User: What surface does this minibinder cover on its target, a TonB C-terminal domain-containing protein from an unclassified Sphingomonas?

Target: MGLLLLLAQAALPVLQAVPATPPAIEALPPADWSMLSDLHFRRRPPAAPEMSQFVKAEVAAGRCAASRQSDGQLILRIDLAVRSSPGGQVRRIVPRAIDCPTVEQFAAGLVSRMARDNIDTGGAIGEQWYRVGMTFAWTE

Starting binder: MSEEDEELSDLFRFLAEHGSEEQFEKFIFFYLKQFKDIKELERLEKIFKKGFKKKIKKTKDKKKKRIYKKKLKYFLKRVKKVKKKLKKKQ

A model of the two together, with the target as the first chain:
């Protein structure tokens, strides 16, 4: 009895996802980020190698995974999707989920600061999503 | 409220609820090092201070309330140190 009642309620969200909705999903980035334009900064953000020390601590604690380079250097790369107006105003930042919420939020905060008044959309006509990558690197 | 304020509010909510006091302190320590403008640092301070005070007032769990108070105390102390460093450079 109770299982059949839940099926009626659960079906409503799936029906709302049917393709009859408008194609523009502007609140969330597309699932495939390979089609996103690269985010370009007007002023190159200064190098901040000390920021990798937070990521190093999260990896050492077992909360994040890093890749080891052939030279023994450890790296963590994270991509972020940034929605920007044509004038370069940040509307939304969504970090790639890499199973490391602290580094995801740290990277989002860093990009937010780097992007303030600093996005070059290259004459974009409307709001759109862009891709930006961050690489953290350290030695043990 | 600007999109930037919404982003800072979202960051506050994440940091207030997630991680130990030690994780929060490490995050704040490194995150604040990127600030070069005292006005932008004060914008962050205003949002976080307001958010923590609201959480402290609304929280009934004594253990969570204690953690919020410790996080706020560390945050404000760290902001003060970074402001002092930025004023010496200006």
């Amino acid at each position: 009895m109770g299982l059949l009642l839940l099926l009626a309620q659960a079906a409503l969200p799936v029906l709302q996802a049917v393709p009859a909705t408008p194609p523009a999903i502007e609140a969330l980035p597309p699932a495939d980020w390979s089609m996103l334009s690269d985010l370009h900064f007007r002023r190159r953000p200064p190098a901040a190698p000390e920021m990798s020390q937070f990521v190093k601590a999260e990896v050492a604690a077992g909360r994040c995974a890093a890749s080891r380079q052939s030279d023994g250097q450890l790296i963590l790369r994270i991509d972020l999707a940034v929605r920007s107006s044509p004038g370069g105003q940040v509307r939304r930042i969504v970090p790639r989920a890499i199973d490391c919420p602290t580094v995801e939020q740290f990277a989002a905060g860093l990009v937010s600061r780097m992007a303030r008044d600093n996005i070059d959309t290259g004459g974009a006509i409307g709001e759109q999503w862009y891709r930006v990558g961050m690489t953290f690197a350290w030695t043990e | 409220m600007s999109e930037e304020d919404e982003e800072l509010s979202d960051l506050f909510r994440f940091l207030a609820e997630h991680g130990s006091e030690e994780q929060f302190e490490k995050f704040i320590f490194f995150y604040l090092k990127q600030f070069k403008d005292i006005k932008e640092l004060e914008r962050l301070e205003k949002i976080f201070k307001k958010g923590f005070k609201k959480k402290i007032k609304k929280t009934k769990d004594k253990k969570k309330k204690r953690i919020y108070k410790k996080k706020l105390k560390y945050f404000l102390k760290r902001v003060k140190k970074v402001k002092k460093k930025l004023k010496k450079k200006q």

Reply: It covers a mostly helical face, with the target's Phe54 and Phe106 in the middle and Arg63, Arg91, Arg113 and Arg116 around the rim. The binder's second helix lies across the middle. All structures and binding effects here are computed, not measured.

User: What do F30N and Q34F do to the binder?

Reply: Predicted affinity decreases sharply, and no reliable placement emerges. In the starting binder's second helix, Phe30 rests against the target's Gln53, Phe54 and Phe106, and Gln34 against Leu110 and Arg113. Small, polar asparagine may cover the aromatic patch poorly.

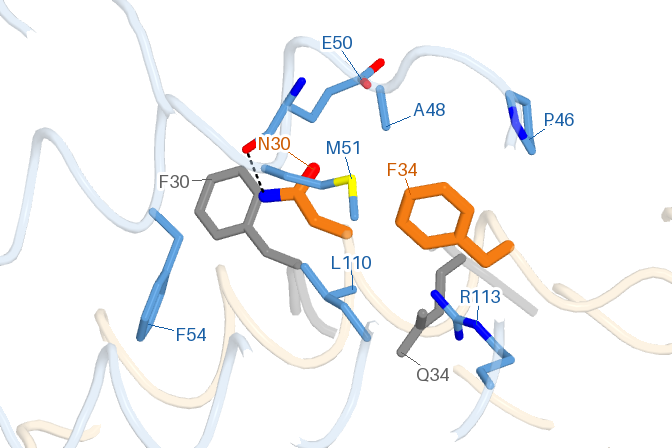
F30N and Q34F near the target's Phe54 and Arg113, with old side chains gray, new ones orange and target residues blue. Only one of the repeated predictions is pictured each time, with dashes for its possible hydrogen bonds; the text follows the consensus of the predictions, so the two can differ.

User: And S2K, Q23S and R43Y?

Reply: They are predicted to be very harmful. The binder's Ser2 has no stable partner, Gln23 touches the target's Arg63, and Arg43 sits near the like-charged Arg116. The mutant's position is uncertain, leaving the loss unexplained.

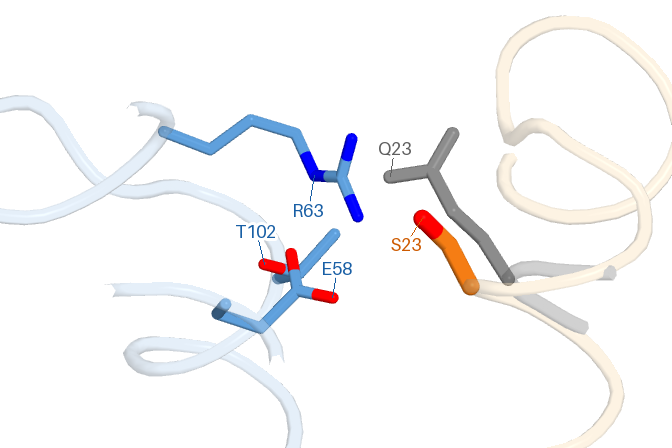
Q23S, overlaid on the earlier pose, near the target's Glu58, Arg63 and Thr102.

User: What about F30Y with Q34W?

Reply: Predicted affinity decreases greatly. Tyr30 keeps phenylalanine's partners, but Trp34 leaves the target's Leu110 and reaches Pro46, Ala48, Met51 and Met114. The binder's Glu3 and Glu40 lose packing against rim arginines, so the bulky ring may shift the binder.

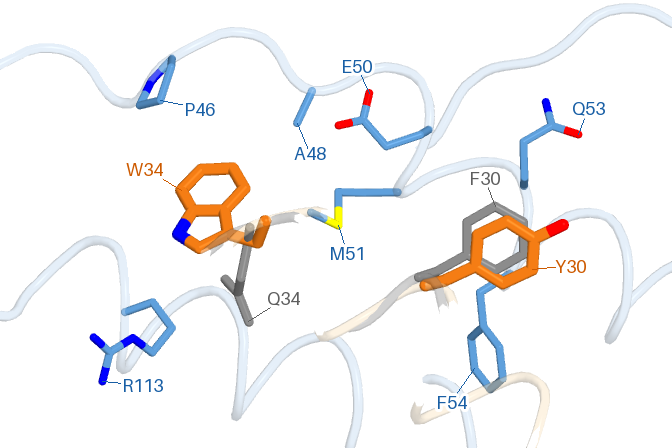
F30Y and Q34W near the target's Met51, Phe54 and Arg113.

User: F27L and Q34L?

Reply: This mutant's predicted affinity is far lower, with no dependable pose. The binder's Phe27 normally meets the target's Phe54, Gln105 and Phe106, and leucine may fill that space less well.

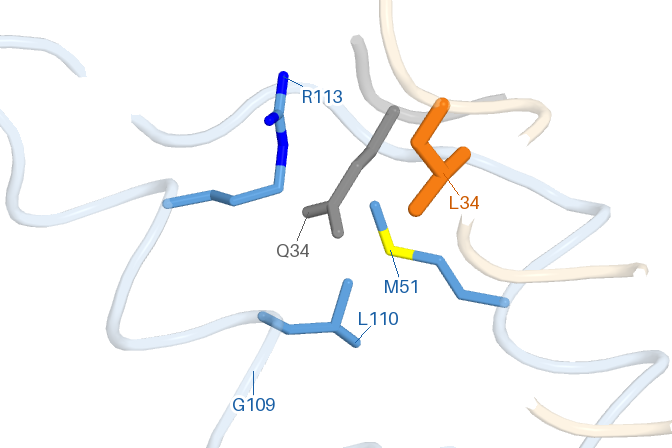
Q34L near the target's Met51, Leu110 and Arg113.

User: How do Q34E and R43Q fare?

Reply: They are predicted to be strongly harmful. Adding an acid near the target's Arg113 and removing a positive charge near Arg116 looks sensible, but no convincing complex forms. Charge matching alone seems insufficient.

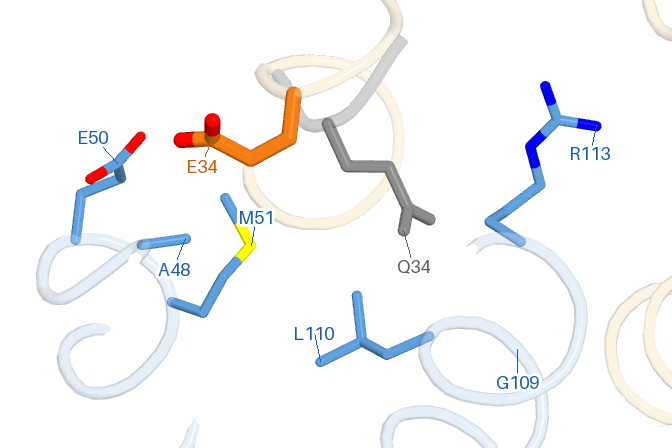
Q34E, overlaid on the earlier pose, near the target's Leu110 and Arg113.

User: Suppose the changes are E3Y, Q34N and E40W.

Reply: Predicted affinity decreases steeply, and the placement is unreliable. The changes remove salt bridges from the binder's Glu3 to the target's Arg91, and from third-helix Glu40 to Arg113 and Arg116, which may contribute.

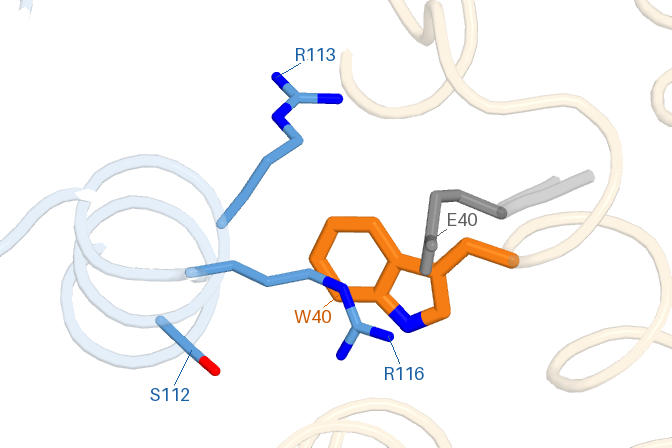
E40W near the target's Ser112, Arg113 and Arg116.

User: E3I with K33R?

Reply: A large decrease in affinity is predicted. Ile3 trades the salt bridge for packing against the target's Val90 and Arg91, while Arg33 pairs with Glu50, which lysine only grazes. The binder's Glu7 loses its hydrogen bond to Ser112, so the new contacts apparently fail to repay the losses.

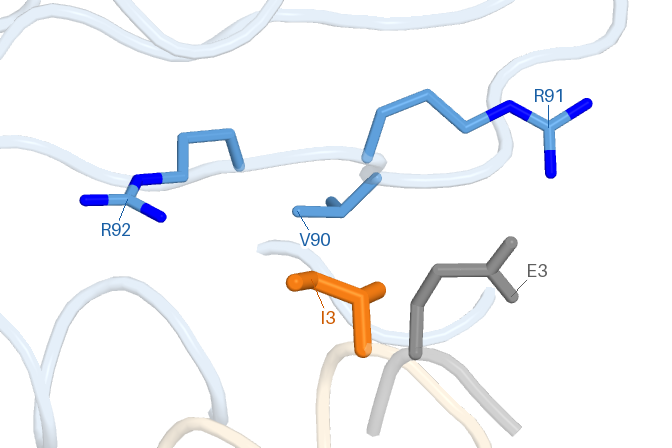
E3I near the target's Val90, Arg91 and Arg92.

User: What happens with E7P, Q23S and Y31F?

Reply: The combination is predicted to be very harmful, with no trustworthy pose. Proline cannot make Glu7's hydrogen bond to the target's Ser112, and the binder's Tyr31, beside Phe106 and Gly109, loses its hydroxyl. The blame cannot be divided.

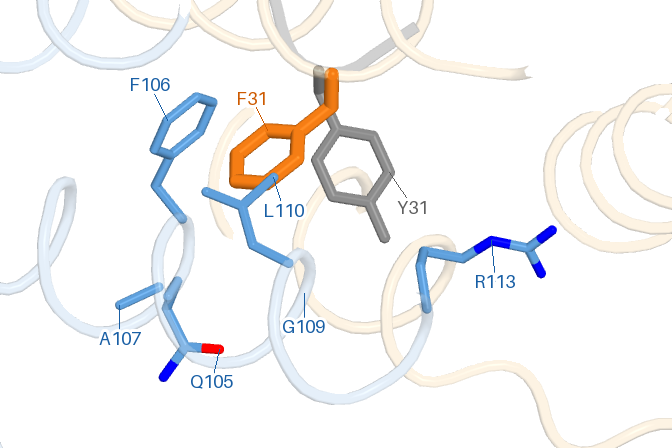
Y31F, overlaid on the earlier pose, near the target's Phe106 and Gly109.

User: And F14Y with K26A?

Reply: Predicted affinity decreases greatly, leaving the pose in doubt. The binder's first-helix Phe14 nestles against the target's Pro101, Thr102 and Gln105, where a hydroxyl may fit badly. Alanine also removes the long Lys26 side chain that leans on Phe54.

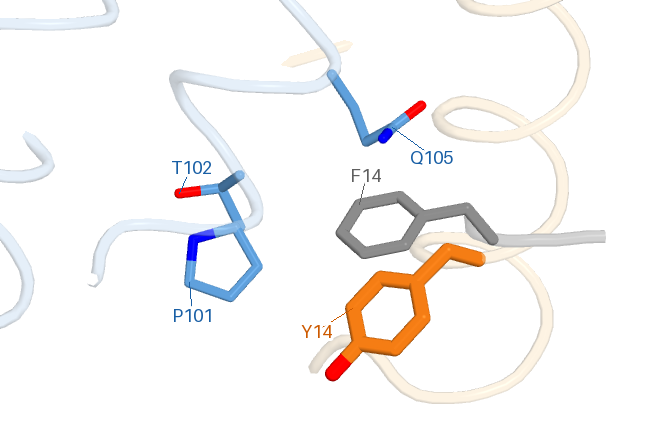
F14Y, overlaid on the earlier pose, near the target's Pro101, Thr102 and Gln105.

User: E4D and F14H?

Reply: These are predicted to be strongly harmful. The shorter Asp4 loses the salt bridge to the target's Arg116, and His14 only brushes Gln105. Position 14 may prefer a wholly nonpolar ring. The starting binder remains the best design so far.

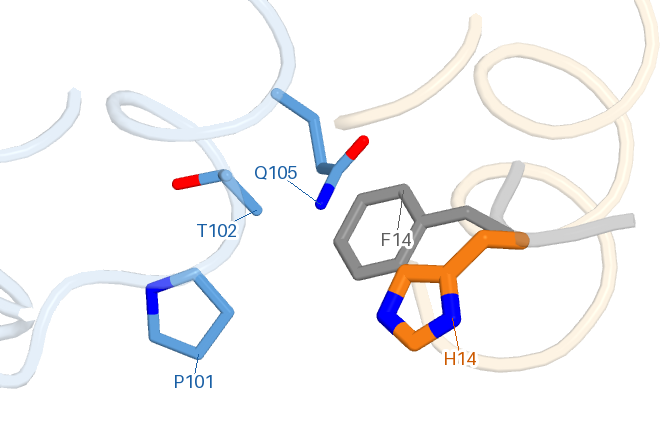
F14H near the target's Pro101, Thr102 and Gln105.

User: How about H18L and F30Y?

Reply: Predicted affinity increases. The binder's loop residue His18 has no steady partner, whereas Leu18 settles against the target's Thr102, plausibly extending the nonpolar contact. Tyr30 retains Gln53, Phe54 and Phe106, and the binder's Gln23 now reaches Glu58 and Thr102. Neither change is tested alone, and both enter the best design so far.

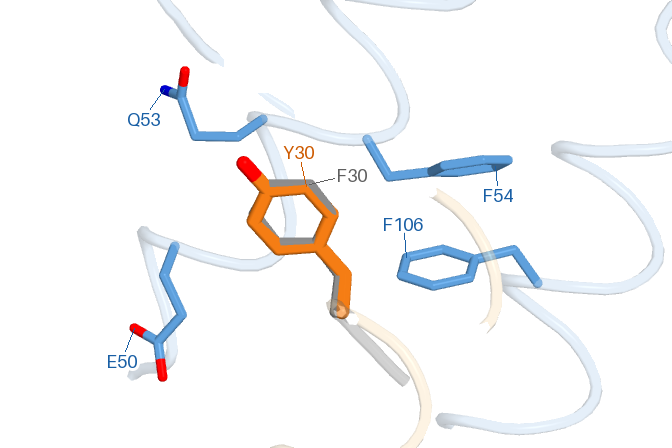
F30Y near the target's Gln53, Phe54 and Phe106.

User: What do Q23S and Q34G do on that background?

Reply: They are predicted to be helpful, and both are kept. Ser23 preserves glutamine's hydrogen bond to the target's Glu58 with less bulk. Gly34 replaces side-chain packing with a backbone hydrogen bond to Arg113. The binder's Tyr31 also gains a backbone bond to Arg113 and contact with Leu110, though Glu40 loses its Arg113 salt bridge. Glycine may let the helix sit closer, which would fit the poor showing of every larger replacement at 34.

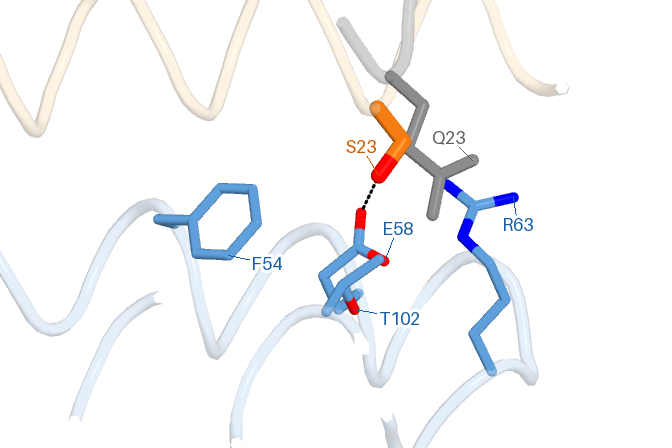
Q23S near the target's Glu58, Arg63 and Thr102.

User: F27N, Y31K and F35E?

Reply: Predicted affinity falls far below that of the best design so far, without a reliable pose. These binder rings cover the target's Phe54, Phe106, Leu110 and Arg113, and polar replacements probably strip the interface of its core.

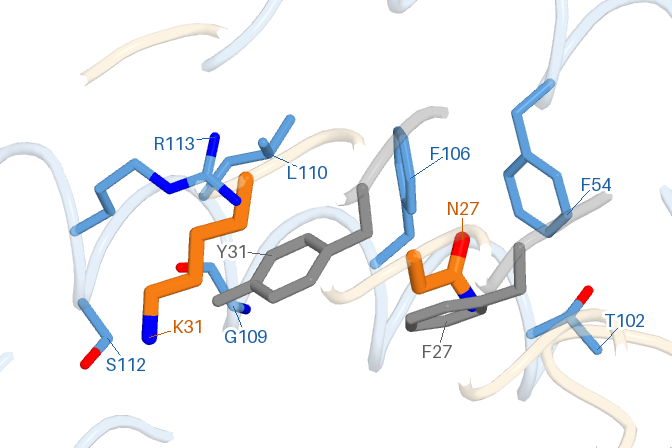
F27N and Y31K, overlaid on the earlier pose, near the target's Phe54, Phe106 and Gly109.

User: What about E3D, E7V and Y31R?

Reply: They are predicted to be very harmful, and the binder's placement is uncertain. Valine cannot reproduce the hydrogen bond that Glu7 now makes to the target's Ile93 backbone. Arg31 replaces a ring that covers Phe106 and Leu110 and hydrogen-bonds to the Gly109 backbone.

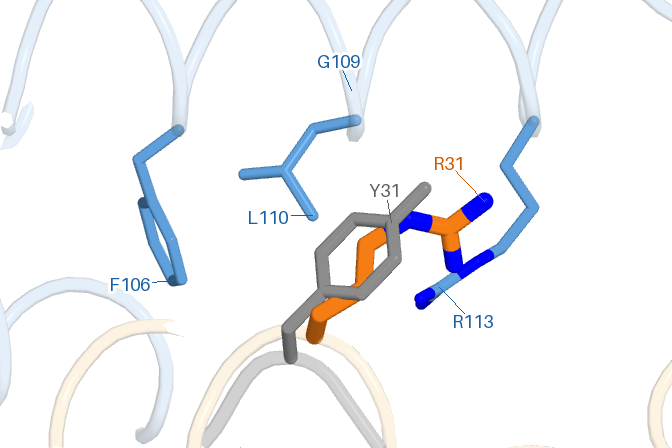
Y31R, overlaid on the earlier pose, near the target's Gly109, Leu110 and Arg113.

User: And E7M, Y31R and F35R?

Reply: Predicted affinity decreases sharply, with no credible pose. The binder's Tyr31 and Phe35 both touch the target's Arg113, so arginines here may add repulsion while sacrificing aromatic packing.

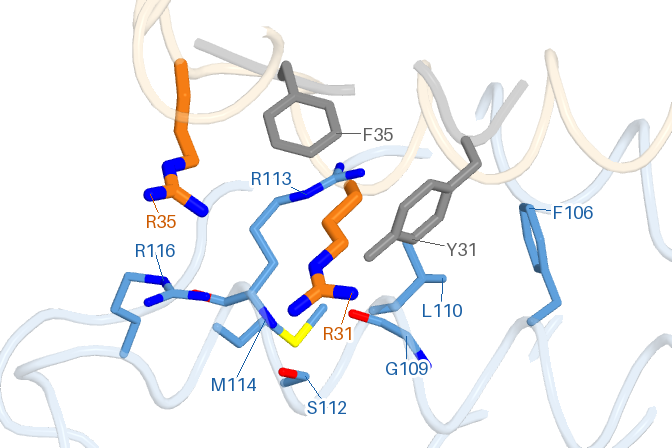
Y31R and F35R, overlaid on the earlier pose, near the target's Leu110 and Arg113.

User: E3M, E7P and S20N?

Reply: Predicted affinity increases, making this the best design so far. Met3 gives up the contact with the target's Arg91, Pro7 lies against Ile93 without glutamate's hydrogen bond, and Asn20 skims Arg63 as serine does. Elsewhere, the binder's Asp5 pairs with Arg116, Leu11 meets Gln105 and Ser23 bonds to Arg63. The benefit may therefore be indirect.

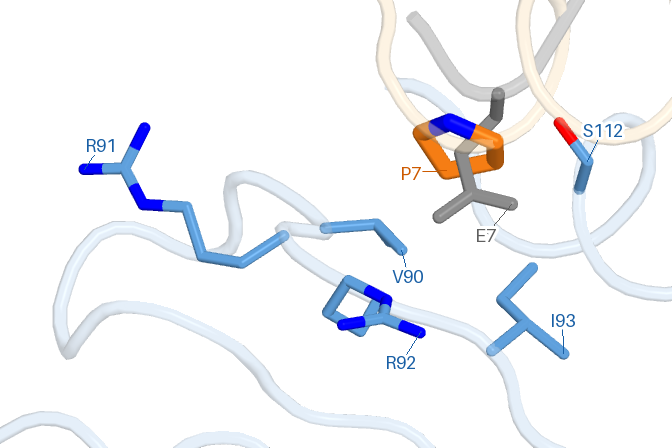
E7P near the target's Arg91, Ile93 and Ser112.

User: What do M3Q and Y31H do?

Reply: The pair is predicted to be strongly harmful. Gln3 regains the target's Arg91, but Asp5 loses its Arg116 salt bridge. His31 still touches Gly109 and keeps the backbone bond to Arg113, yet loses Phe106, Leu110 and the hydrogen bond to Gly109. Tyrosine's size and hydroxyl both seem to matter, since even phenylalanine appears only in a losing mutant.

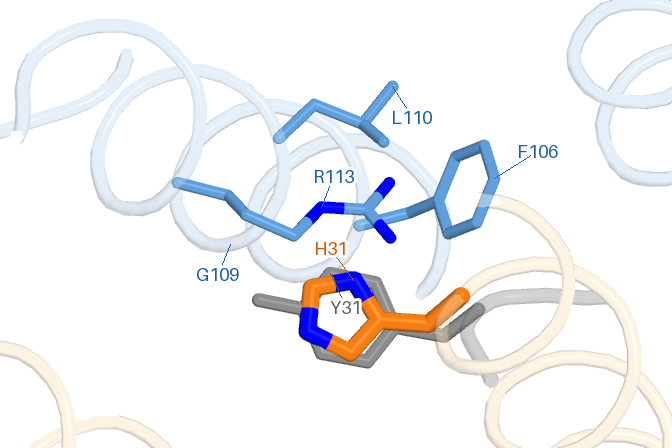
Y31H near the target's Phe106, Gly109, Leu110 and Arg113.

User: Which design is best overall, and what does this target want?

Reply: The best carries E3M, E7P, H18L, S20N, Q23S, F30Y and Q34G. Its predicted affinity is far above the starting binder's, and its interface is modelled with confidence.

Final binder: MSMEDEPLSDLFRFLAELGNEESFEKFIFYYLKGFKDIKELERLEKIFKKGFKKKIKKTKDKKKKRIYKKKLKYFLKRVKKVKKKLKKKQ

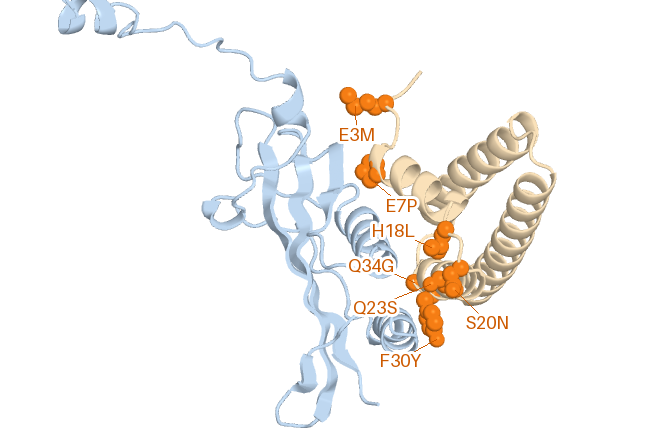
The final complex, with the target pale blue, the binder pale orange and changed side chains as orange spheres.

The predictions favor an aromatic core: the binder's Phe27 and Tyr30 over the target's Phe54 and Phe106, Tyr31 bonded to the Gly109 backbone, and Phe35 against Arg113. Beside it, they favor nonpolar Phe14 and Leu18 near Thr102, a small hydrogen-bonding residue at 23 facing Glu58 and Arg63, and glycine at 34. At the rim, the binder's acidic Asp5 and Glu40 pair with Arg116, and Asp10 with Arg92.

They disfavor bulk at 34, more polar rings at 14, smaller or charged replacements for the core aromatics, and any substitute tried for Tyr31. Every mutant combines changes, so these preferences remain inferences.